User: Which surface of insulin receptor substrate 1 does this nanobody cover?

Target: KEVWQVILKPKGLGQTKNLIGIYRLCLTSKTISFVKLNSEAAAVVLQLMNIRRCGHSENFFFIEVGRSAVTGPGEFWMQVDDSVVAQNMHETILEAMRAMSDAFR

Starting nanobody: QVQLVESGGGLVQAEGSLRLSCLVSGDNFDDYIPGWYRQAPGKQREFVARITISGSLKYADSVRGRFTISKDNSKKTLYLQMGSLQPEDTAVYYCRLPDFDDYWGQGTQVTVSS

Folding the sequences together gives this model.
């Protein structure tokens, strides 16, 4: 549904799971996937219901996941092209998380 | 660790051209959003050009149409082709690889005489 190119940083889960470098962040109504630039298969698929929070600062974006996530708890940090992209990602992902939470009720 | 070394600066007459190079040592050059910045005497450092993650080129309005940024990943080198140079372009030019702690080069002086 929505796709952004991001640079996953060696911080948090990026470091501990060796998910570092350029990825496509792919958002659907239920999931966020990280797909390495030169790969067709997702390196990680996160269920939106397992995301605790996300946020941005300047051109950085982060996603915090809870204990039920496939990676276990922690956070992903990533760079995006600029602060406008980071804000767009934040707003779009929050909307998807809210829609998932509302449907779950 | 990453180190950046700029070269190609110098003295040039107005309307002249220069090509700056920035050699990047270390792994993973491909995983950065590289760019050029400059600092004129008595002014703050300002953005000049960068290459986005998707490969798009971004320029400050003051240089658009005159400067061209490019890179060669195999040579780990970032370039800035500067044309139609004016005295206002006189500055120390820096290459940058943004990160949590940014990597900067030492800079190369460009001086444009009238």
């Amino acid at each position: 549904k929505e796709v952004w190119q991001v640079i996953l940083k060696p911080k948090g889960l990026g470091q501990t799971k060796n998910l570092i470098g350029i990825y496509r962040l792919c958002l659907t109504s239920k999931t966020i996937s990280f797909v390495k630039l030169n790969s067709e298969a997702a390196a990680v698929v996160l269920q939106l219901m397992n995301i605790r929070r996300c946020g941005h600062s300047e051109n950085f974006f982060f996603i915090e996941v809870g204990r039920s996530a496939v990676t276990g708890p922690g956070e992903f940090w990533m760079q995006v092209d600029d602060s406008v992209v980071a804000q767009n990602m934040h707003e779009t992902i929050l909307e998807a998380m809210r829609a998932m939470s509302d449907a779950f009720r | 660790q990453v180190q950046l070394v700029e070269s190609g600066g110098g003295l040039v007459q107005a309307e002249g051209s220069l090509r700056l190079s920035c050699l990047v040592s270390g792994d993973n050059f491909d995983d950065y959003i590289p760019g050029w910045y400059r600092q004129a005497p008595g002014k703050q450092r300002e953005f000049v050009a960068r290459i986005t993650i998707s490969g798009s080129l971004k320029y400050a309005d003051s240089v658009r149409g005159r400067f061209t940024i490019s890179k060669d990943n195999s040579k780990k080198t970032l370039y800035l082709q500067m044309g139609s140079l004016q005295p206002e372009d006189t500055a120390v030019y820096y290459c940058r690889l943004p990160d949590f702690d940014d990597y900067w080069g030492q800079g190369t002086q460009v001086t444009v005489s009238s």

Expert: It covers several strands and neighbouring loops. With each chain numbered sequentially, not by an antibody scheme, the binder's CDR2 lies against target Q5, V6, I7 and D81, CDR1 touches I7, and CDR3 reaches K9, K11, F60 and W77. Every structure and outcome here is computed, not measured.

User: Take that design as the template, replacing it whenever a candidate does better. Its CDR3 F100 rests against target K9, K11, F60 and W77. Say what F100->M does to the interaction.

Expert: It is predicted to loosen it. No reliable pose emerges; a flexible methionine probably fills this patch less well than a flat ring.

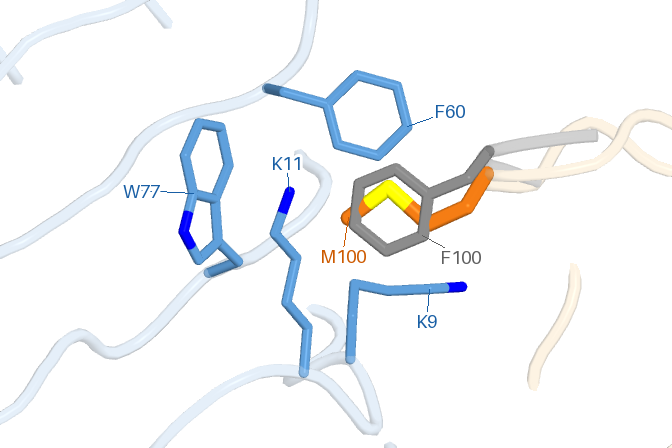
F100->M beside target K9, K11, F60 and W77, with the old side chain gray, the new orange and the target blue. Dashes in these pictures mark polar contacts in a single prediction; some don't hold up in repeat predictions, and the text doesn't count them.

User: CDR2 I53 touches target Q5, V6, I7, I22, V80 and D81, and its backbone hydrogen-bonds to D81. Does I53->A leave the target bound more firmly?

Expert: No, less firmly, by prediction. The placement is uncertain, and in this template the lost bulk may matter.

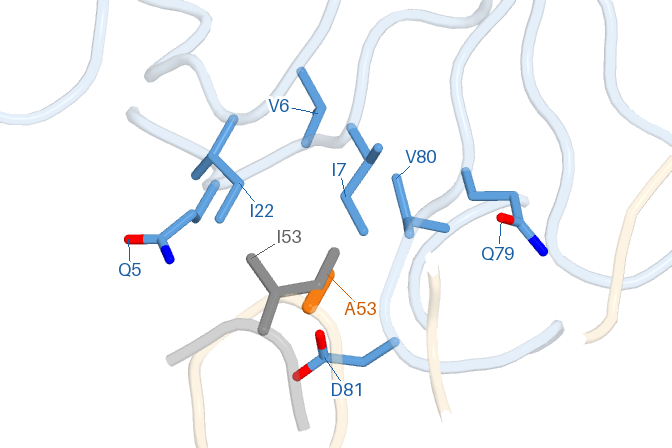
I53->A among target Q5, V6, I7, I22 and V80.

User: CDR2 T52 leans on target D81. Is T52->H going to bind worse?

Expert: No, it is expected to bind better, and becomes the template. Histidine still meets target D81, which binder I33 now touches too, while binder R50 loses its bond to the D81 backbone. Fuller packing there may explain the gain.

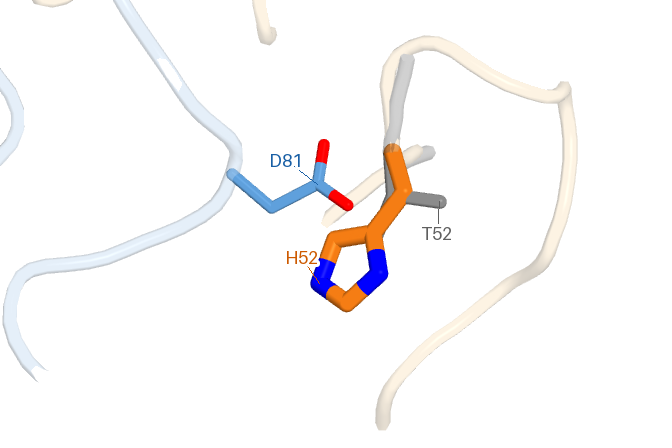
T52->H next to target D81.

User: CDR1 D31 grazes target I7, K9, G21 and I22, CDR3 D99 forms a salt bridge with target K9, and binder F100 fills its patch. Does D31->N/D99->F/F100->I bind more tightly?

Expert: No, predicted binding is far weaker, with no dependable pose. Losing both salt bridge and ring could be responsible, but no swap is isolated.

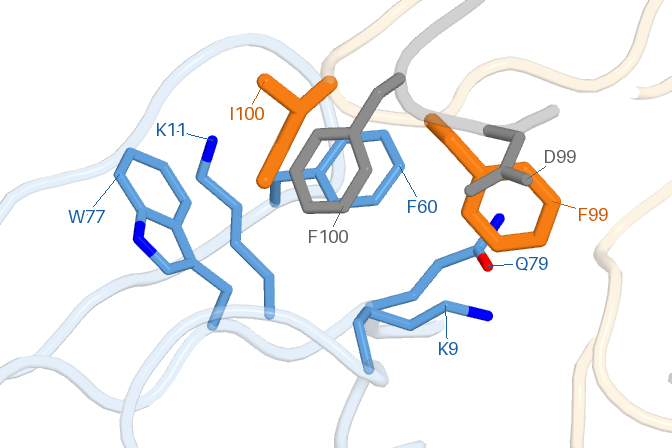
F100->I and D99->F near target K9, K11, F60 and W77.

User: Binder I53 sits by target V6 and I7, and binder F100 by target F60 and W77. What does I53->L/F100->P do?

Expert: It greatly loosens the modelled interaction. The binder relocates: L53 shares a backbone hydrogen bond with target M49 and touches N50, I51 and R52, while binder P100 meets target R67. Altering both hydrophobic anchors probably undermines the original fit.

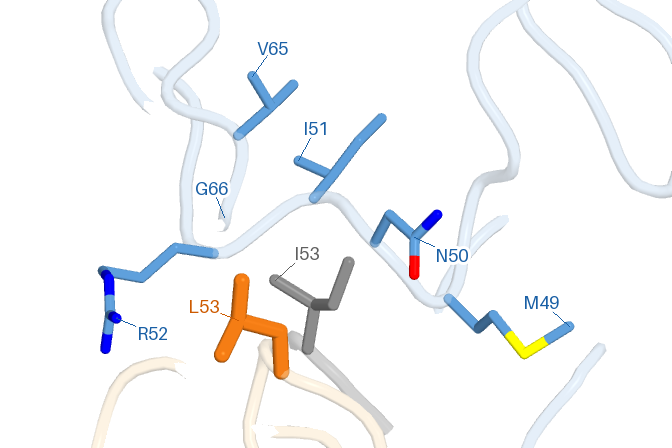
I53->L near target M49, N50, I51 and R52, with the old binder laid onto the new pose.

User: Binder D99 pairs with target K9. I'm curious whether D99->S holds the target more firmly.

Expert: No, far less firmly in the prediction, and no pose is convincing. This template seems to need a negative charge near that lysine.

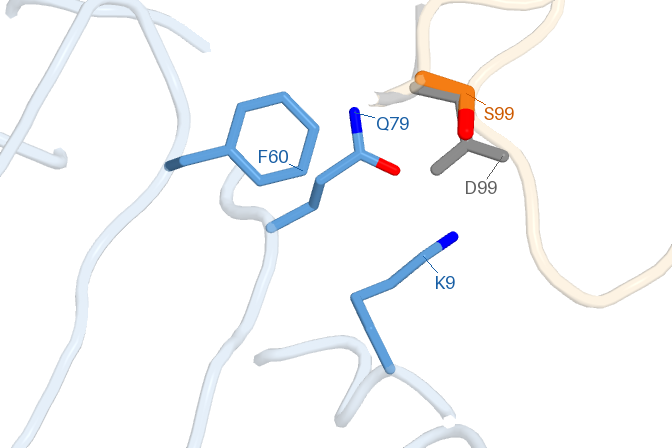
D99->S beside target K9, F60 and Q79.

User: Binder D31 skims target I7 and G21, binder I53 nestles against target V6 and V80, and the backbone of CDR3 P98 bonds to target Q79. Is D31->E/I53->L/P98->Y going to bind worse?

Expert: Yes, far worse, as computed. Without a trustworthy pose, the contacts cannot show which swap is responsible.

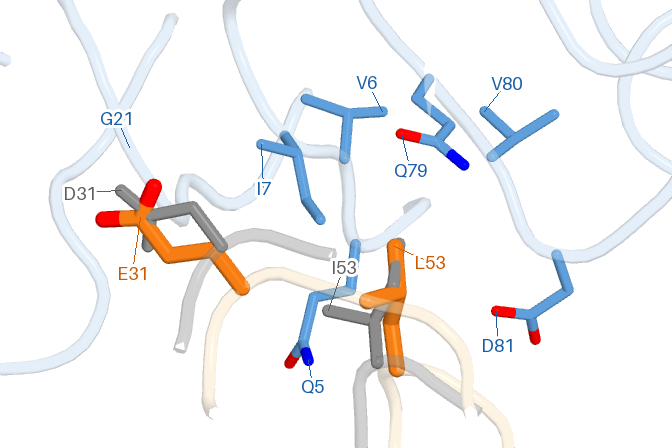
I53->L and D31->E near target Q5, V6, I7, G21 and V80.

User: With H52 in place, binder I53 still touches target Q5, V6, I7, I22 and V80. Does I53->A bind more tightly than this template?

Expert: No, modelled binding is much weaker. Its pose is unresolved, suggesting that H52 cannot make up for the lost packing.

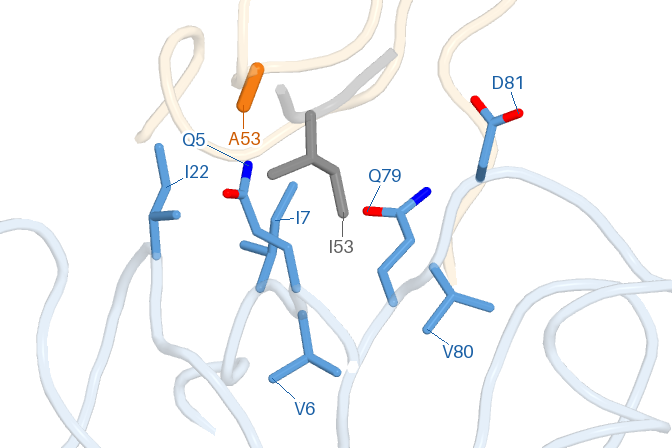
I53->A facing target V6, I7, I22 and V80.

User: In CDR3, the P98 backbone bonds to target Q79, D99 pairs with target K9, and D102 has no lasting contact. Say what P98->E/D99->S/D102->S does to the interaction.

Expert: It is predicted to tighten it, and all three swaps join the template. Binder E98 keeps the backbone bond and adds hydrogen bonds to target N59 and Q79, while binder S99 hydrogen-bonds to target K9. The binder's D31 backbone also bonds to K9, its I33 shifts from target I7 and D81 to Q79, and its R50 trades a salt bridge with target D82 for a bond to the D81 backbone. Glutamate's reach and charge may be what makes S99 tolerable, though this candidate cannot separate the swaps.

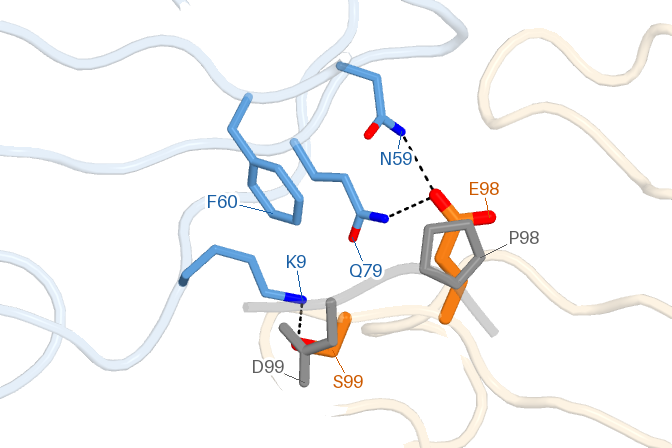
P98->E and D99->S beside target K9, N59, F60 and Q79.

User: Now the binder's D31 backbone bonds to target K9, its I33 rests on target Q79, and its F100 remains against target K9, K11, F60 and W77. Does D31->S/I33->L/F100->I hold the target more firmly?

Expert: No, the expected hold is far weaker, and the binder finds no clear position. Removing the aromatic ring is again a plausible cause, but either CDR1 swap could contribute.

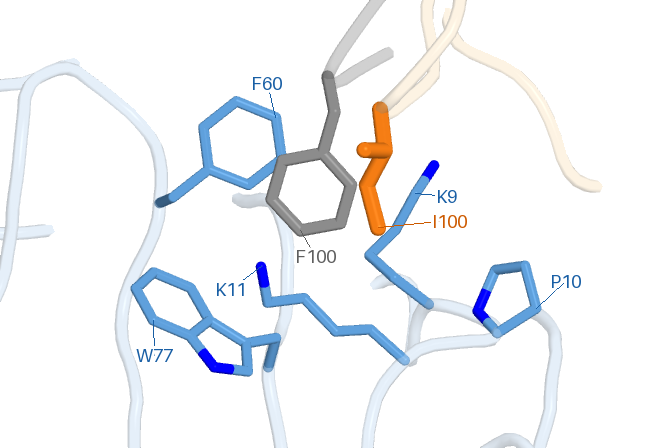
F100->I against target K9, K11, F60 and W77.

User: In CDR1, D30 brushes target I7 and I22, and Y32 brushes target I7 and K9. Binder E98 bonds to target N59 and Q79. Will D30->P/Y32->E/E98->P bind worse?

Expert: Yes, much worse by prediction, with no settled pose. Proline cannot make glutamate's side-chain hydrogen bonds, and the other swaps may distort CDR1; their separate effects are unknown.

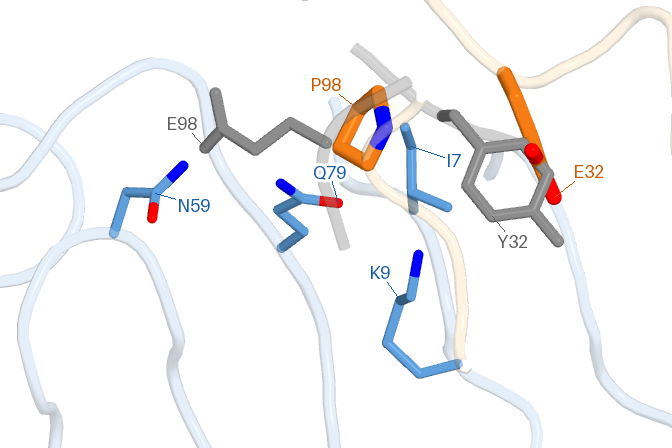
E98->P and Y32->E near target I7, K9, N59 and Q79, with the candidate laid onto the template's pose.

User: Binder D31 reaches target K9 through its backbone. Does D31->N alone bind more tightly?

Expert: Yes, computed binding is tighter, making this the template. N31 keeps the backbone bond, and binder D30 now lies against target I22. A neutral amide may sit more comfortably than a charged carboxylate beside this largely nonpolar stretch.

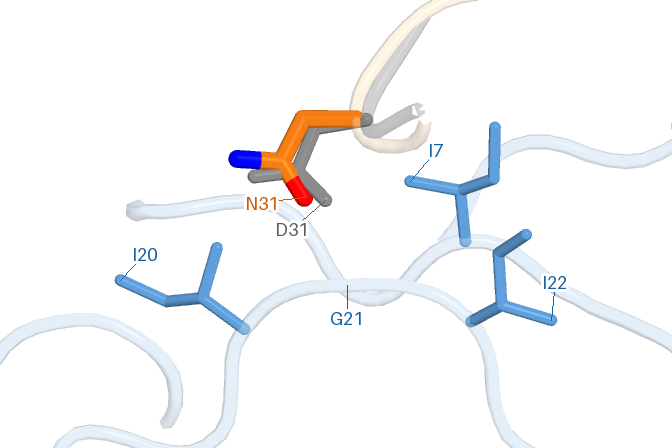
D31->N beside target I7, I20, G21 and I22.

User: Binder E98 still hydrogen-bonds to target N59 and Q79. What does E98->P do by itself?

Expert: It sharply loosens the predicted interaction. Proline only grazes target K9 and Q79. Binder D30 and I33 lose their packing on target I22 and Q79 respectively, and binder S54 loses a backbone bond to target D81. Glutamate's hydrogen bonds therefore seem to steady the interface well beyond CDR3.

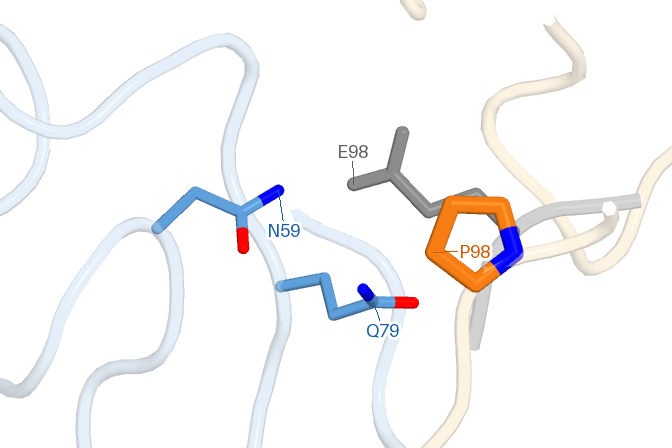
E98->P next to target N59 and Q79.

User: CDR1 F29 makes no consistent target contact, while binder I53 touches target Q5, V6, I7, I22 and V80 and bonds through its backbone to D81. I'm curious whether F29->L/I53->A leaves the target bound more firmly.

Expert: Yes, more firmly as modelled, and both swaps enter the template. L29 has no lasting contact either. A53 keeps target V6, I7 and V80 and the bond to D81, and the backbones of binder A53 and S54 both gain bonds to target Q5. A smaller side chain may let CDR2 lie closer to that strand. Since alanine does worse in two earlier templates, its fit apparently depends on L29, the intervening swaps, or both.

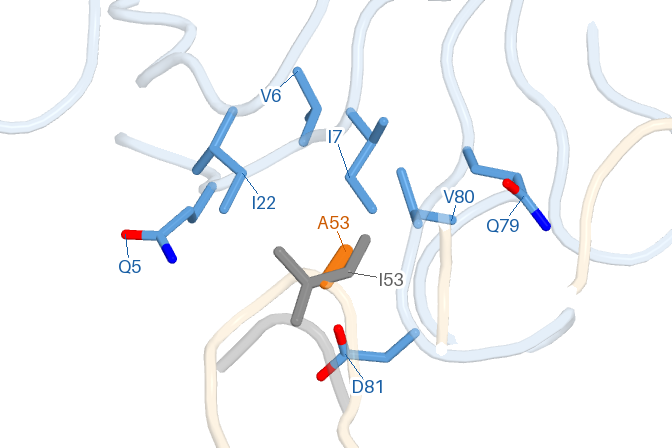
I53->A among target Q5, V6, I7, V80 and D81.

User: CDR2 S54 bonds to target Q5 and D81 through its backbone, and to D81 through its hydroxyl. Is S54->F going to bind worse?

Expert: Yes, it is expected to bind far worse, and its placement is unreliable. Phenylalanine lacks the hydroxyl and probably crowds the backbone bonds.

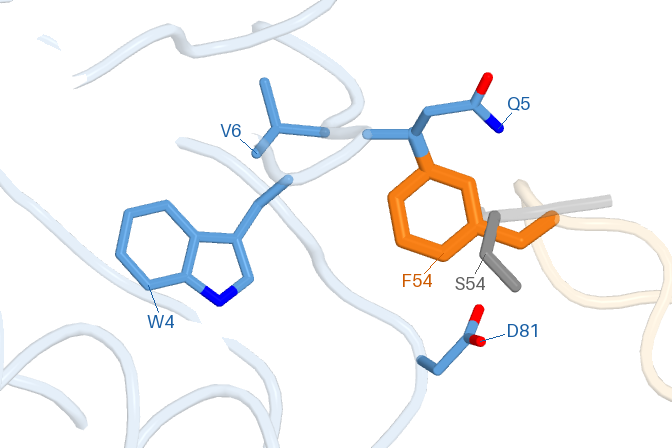
S54->F beside target W4, Q5, V6 and D81.

User: Binder A53 fits against target V6, I7 and V80. Does A53->Y bind more tightly?

Expert: No, predicted binding is much weaker, with no well-defined pose. Tyrosine is likely too large for this close approach.

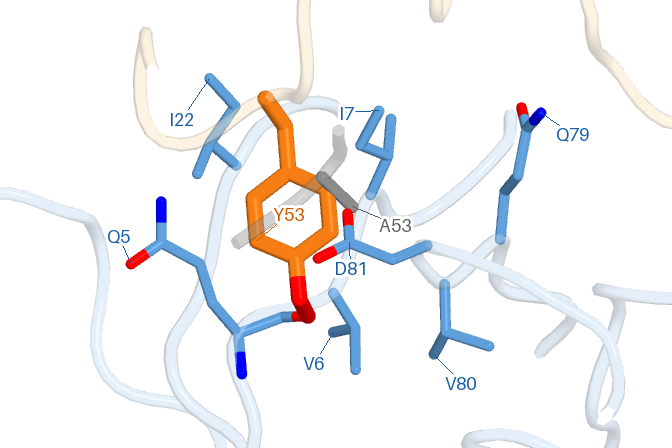
A53->Y facing target Q5, V6, I7, V80 and D81.

User: Binder N31 touches target I20 and keeps its backbone bond to K9. Say what N31->F does to the interaction.

Expert: It greatly loosens the computed interaction. No dependable pose shows why, though a bulky ring may not fit against this target loop.

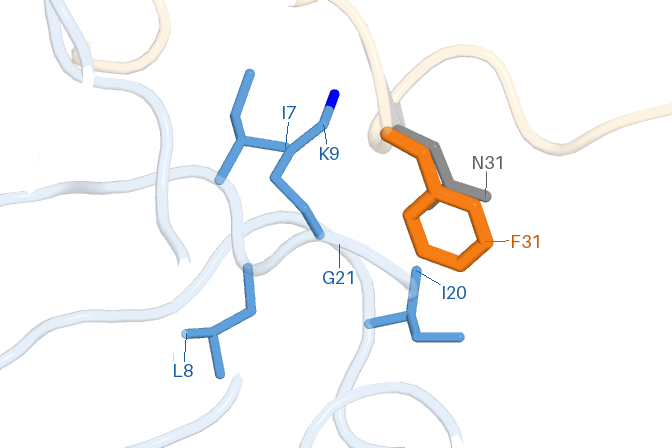
N31->F near target I7, K9, I20 and G21, with the candidate laid onto the template's pose.

User: Which design comes out best, and what does this target want from a binder?

Expert: The best carries F29->L/D31->N/T52->H/I53->A/P98->E/D99->S/D102->S. It is predicted to bind far better than the start, with a confidently modelled interface.

Final nanobody: QVQLVESGGGLVQAEGSLRLSCLVSGDNLDNYIPGWYRQAPGKQREFVARIHASGSLKYADSVRGRFTISKDNSKKTLYLQMGSLQPEDTAVYYCRLESFDSYWGQGTQVTVSS

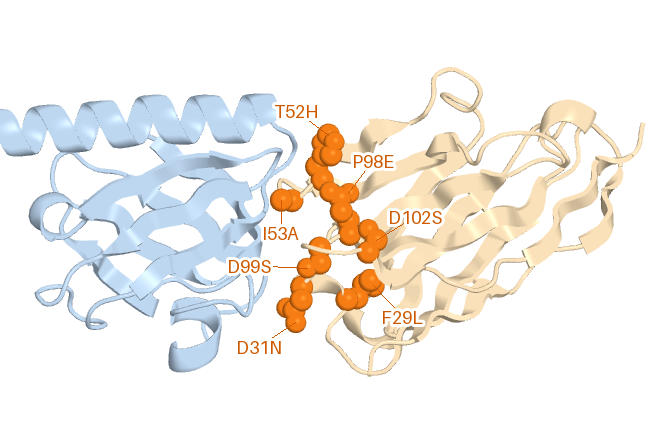
The final complex, with the target pale blue, the binder pale orange and side chains that differ from the start as orange spheres.

In CDR3, the predictions favor an aromatic F100 against target K9, K11, F60 and W77, and a glutamate at 98 bonding to target N59 and Q79. Position 99 wants a polar partner for target K9, with serine doing well only in designs that also have E98.

In CDR2, they favor histidine at 52 against target D81, and a small serine at 54 within a run of backbone bonds to target Q5 and D81. Position 53 suits a modest nonpolar side chain: isoleucine in the earlier templates, alanine alongside L29 and the later swaps. In CDR1, they favor neutral asparagine at 31 beside target K9 and I20.

They disfavor bulky rings at binder positions 31, 53 and 54, a return to proline at 98, replacing F100, and removing the charge at 99 without compensation nearby.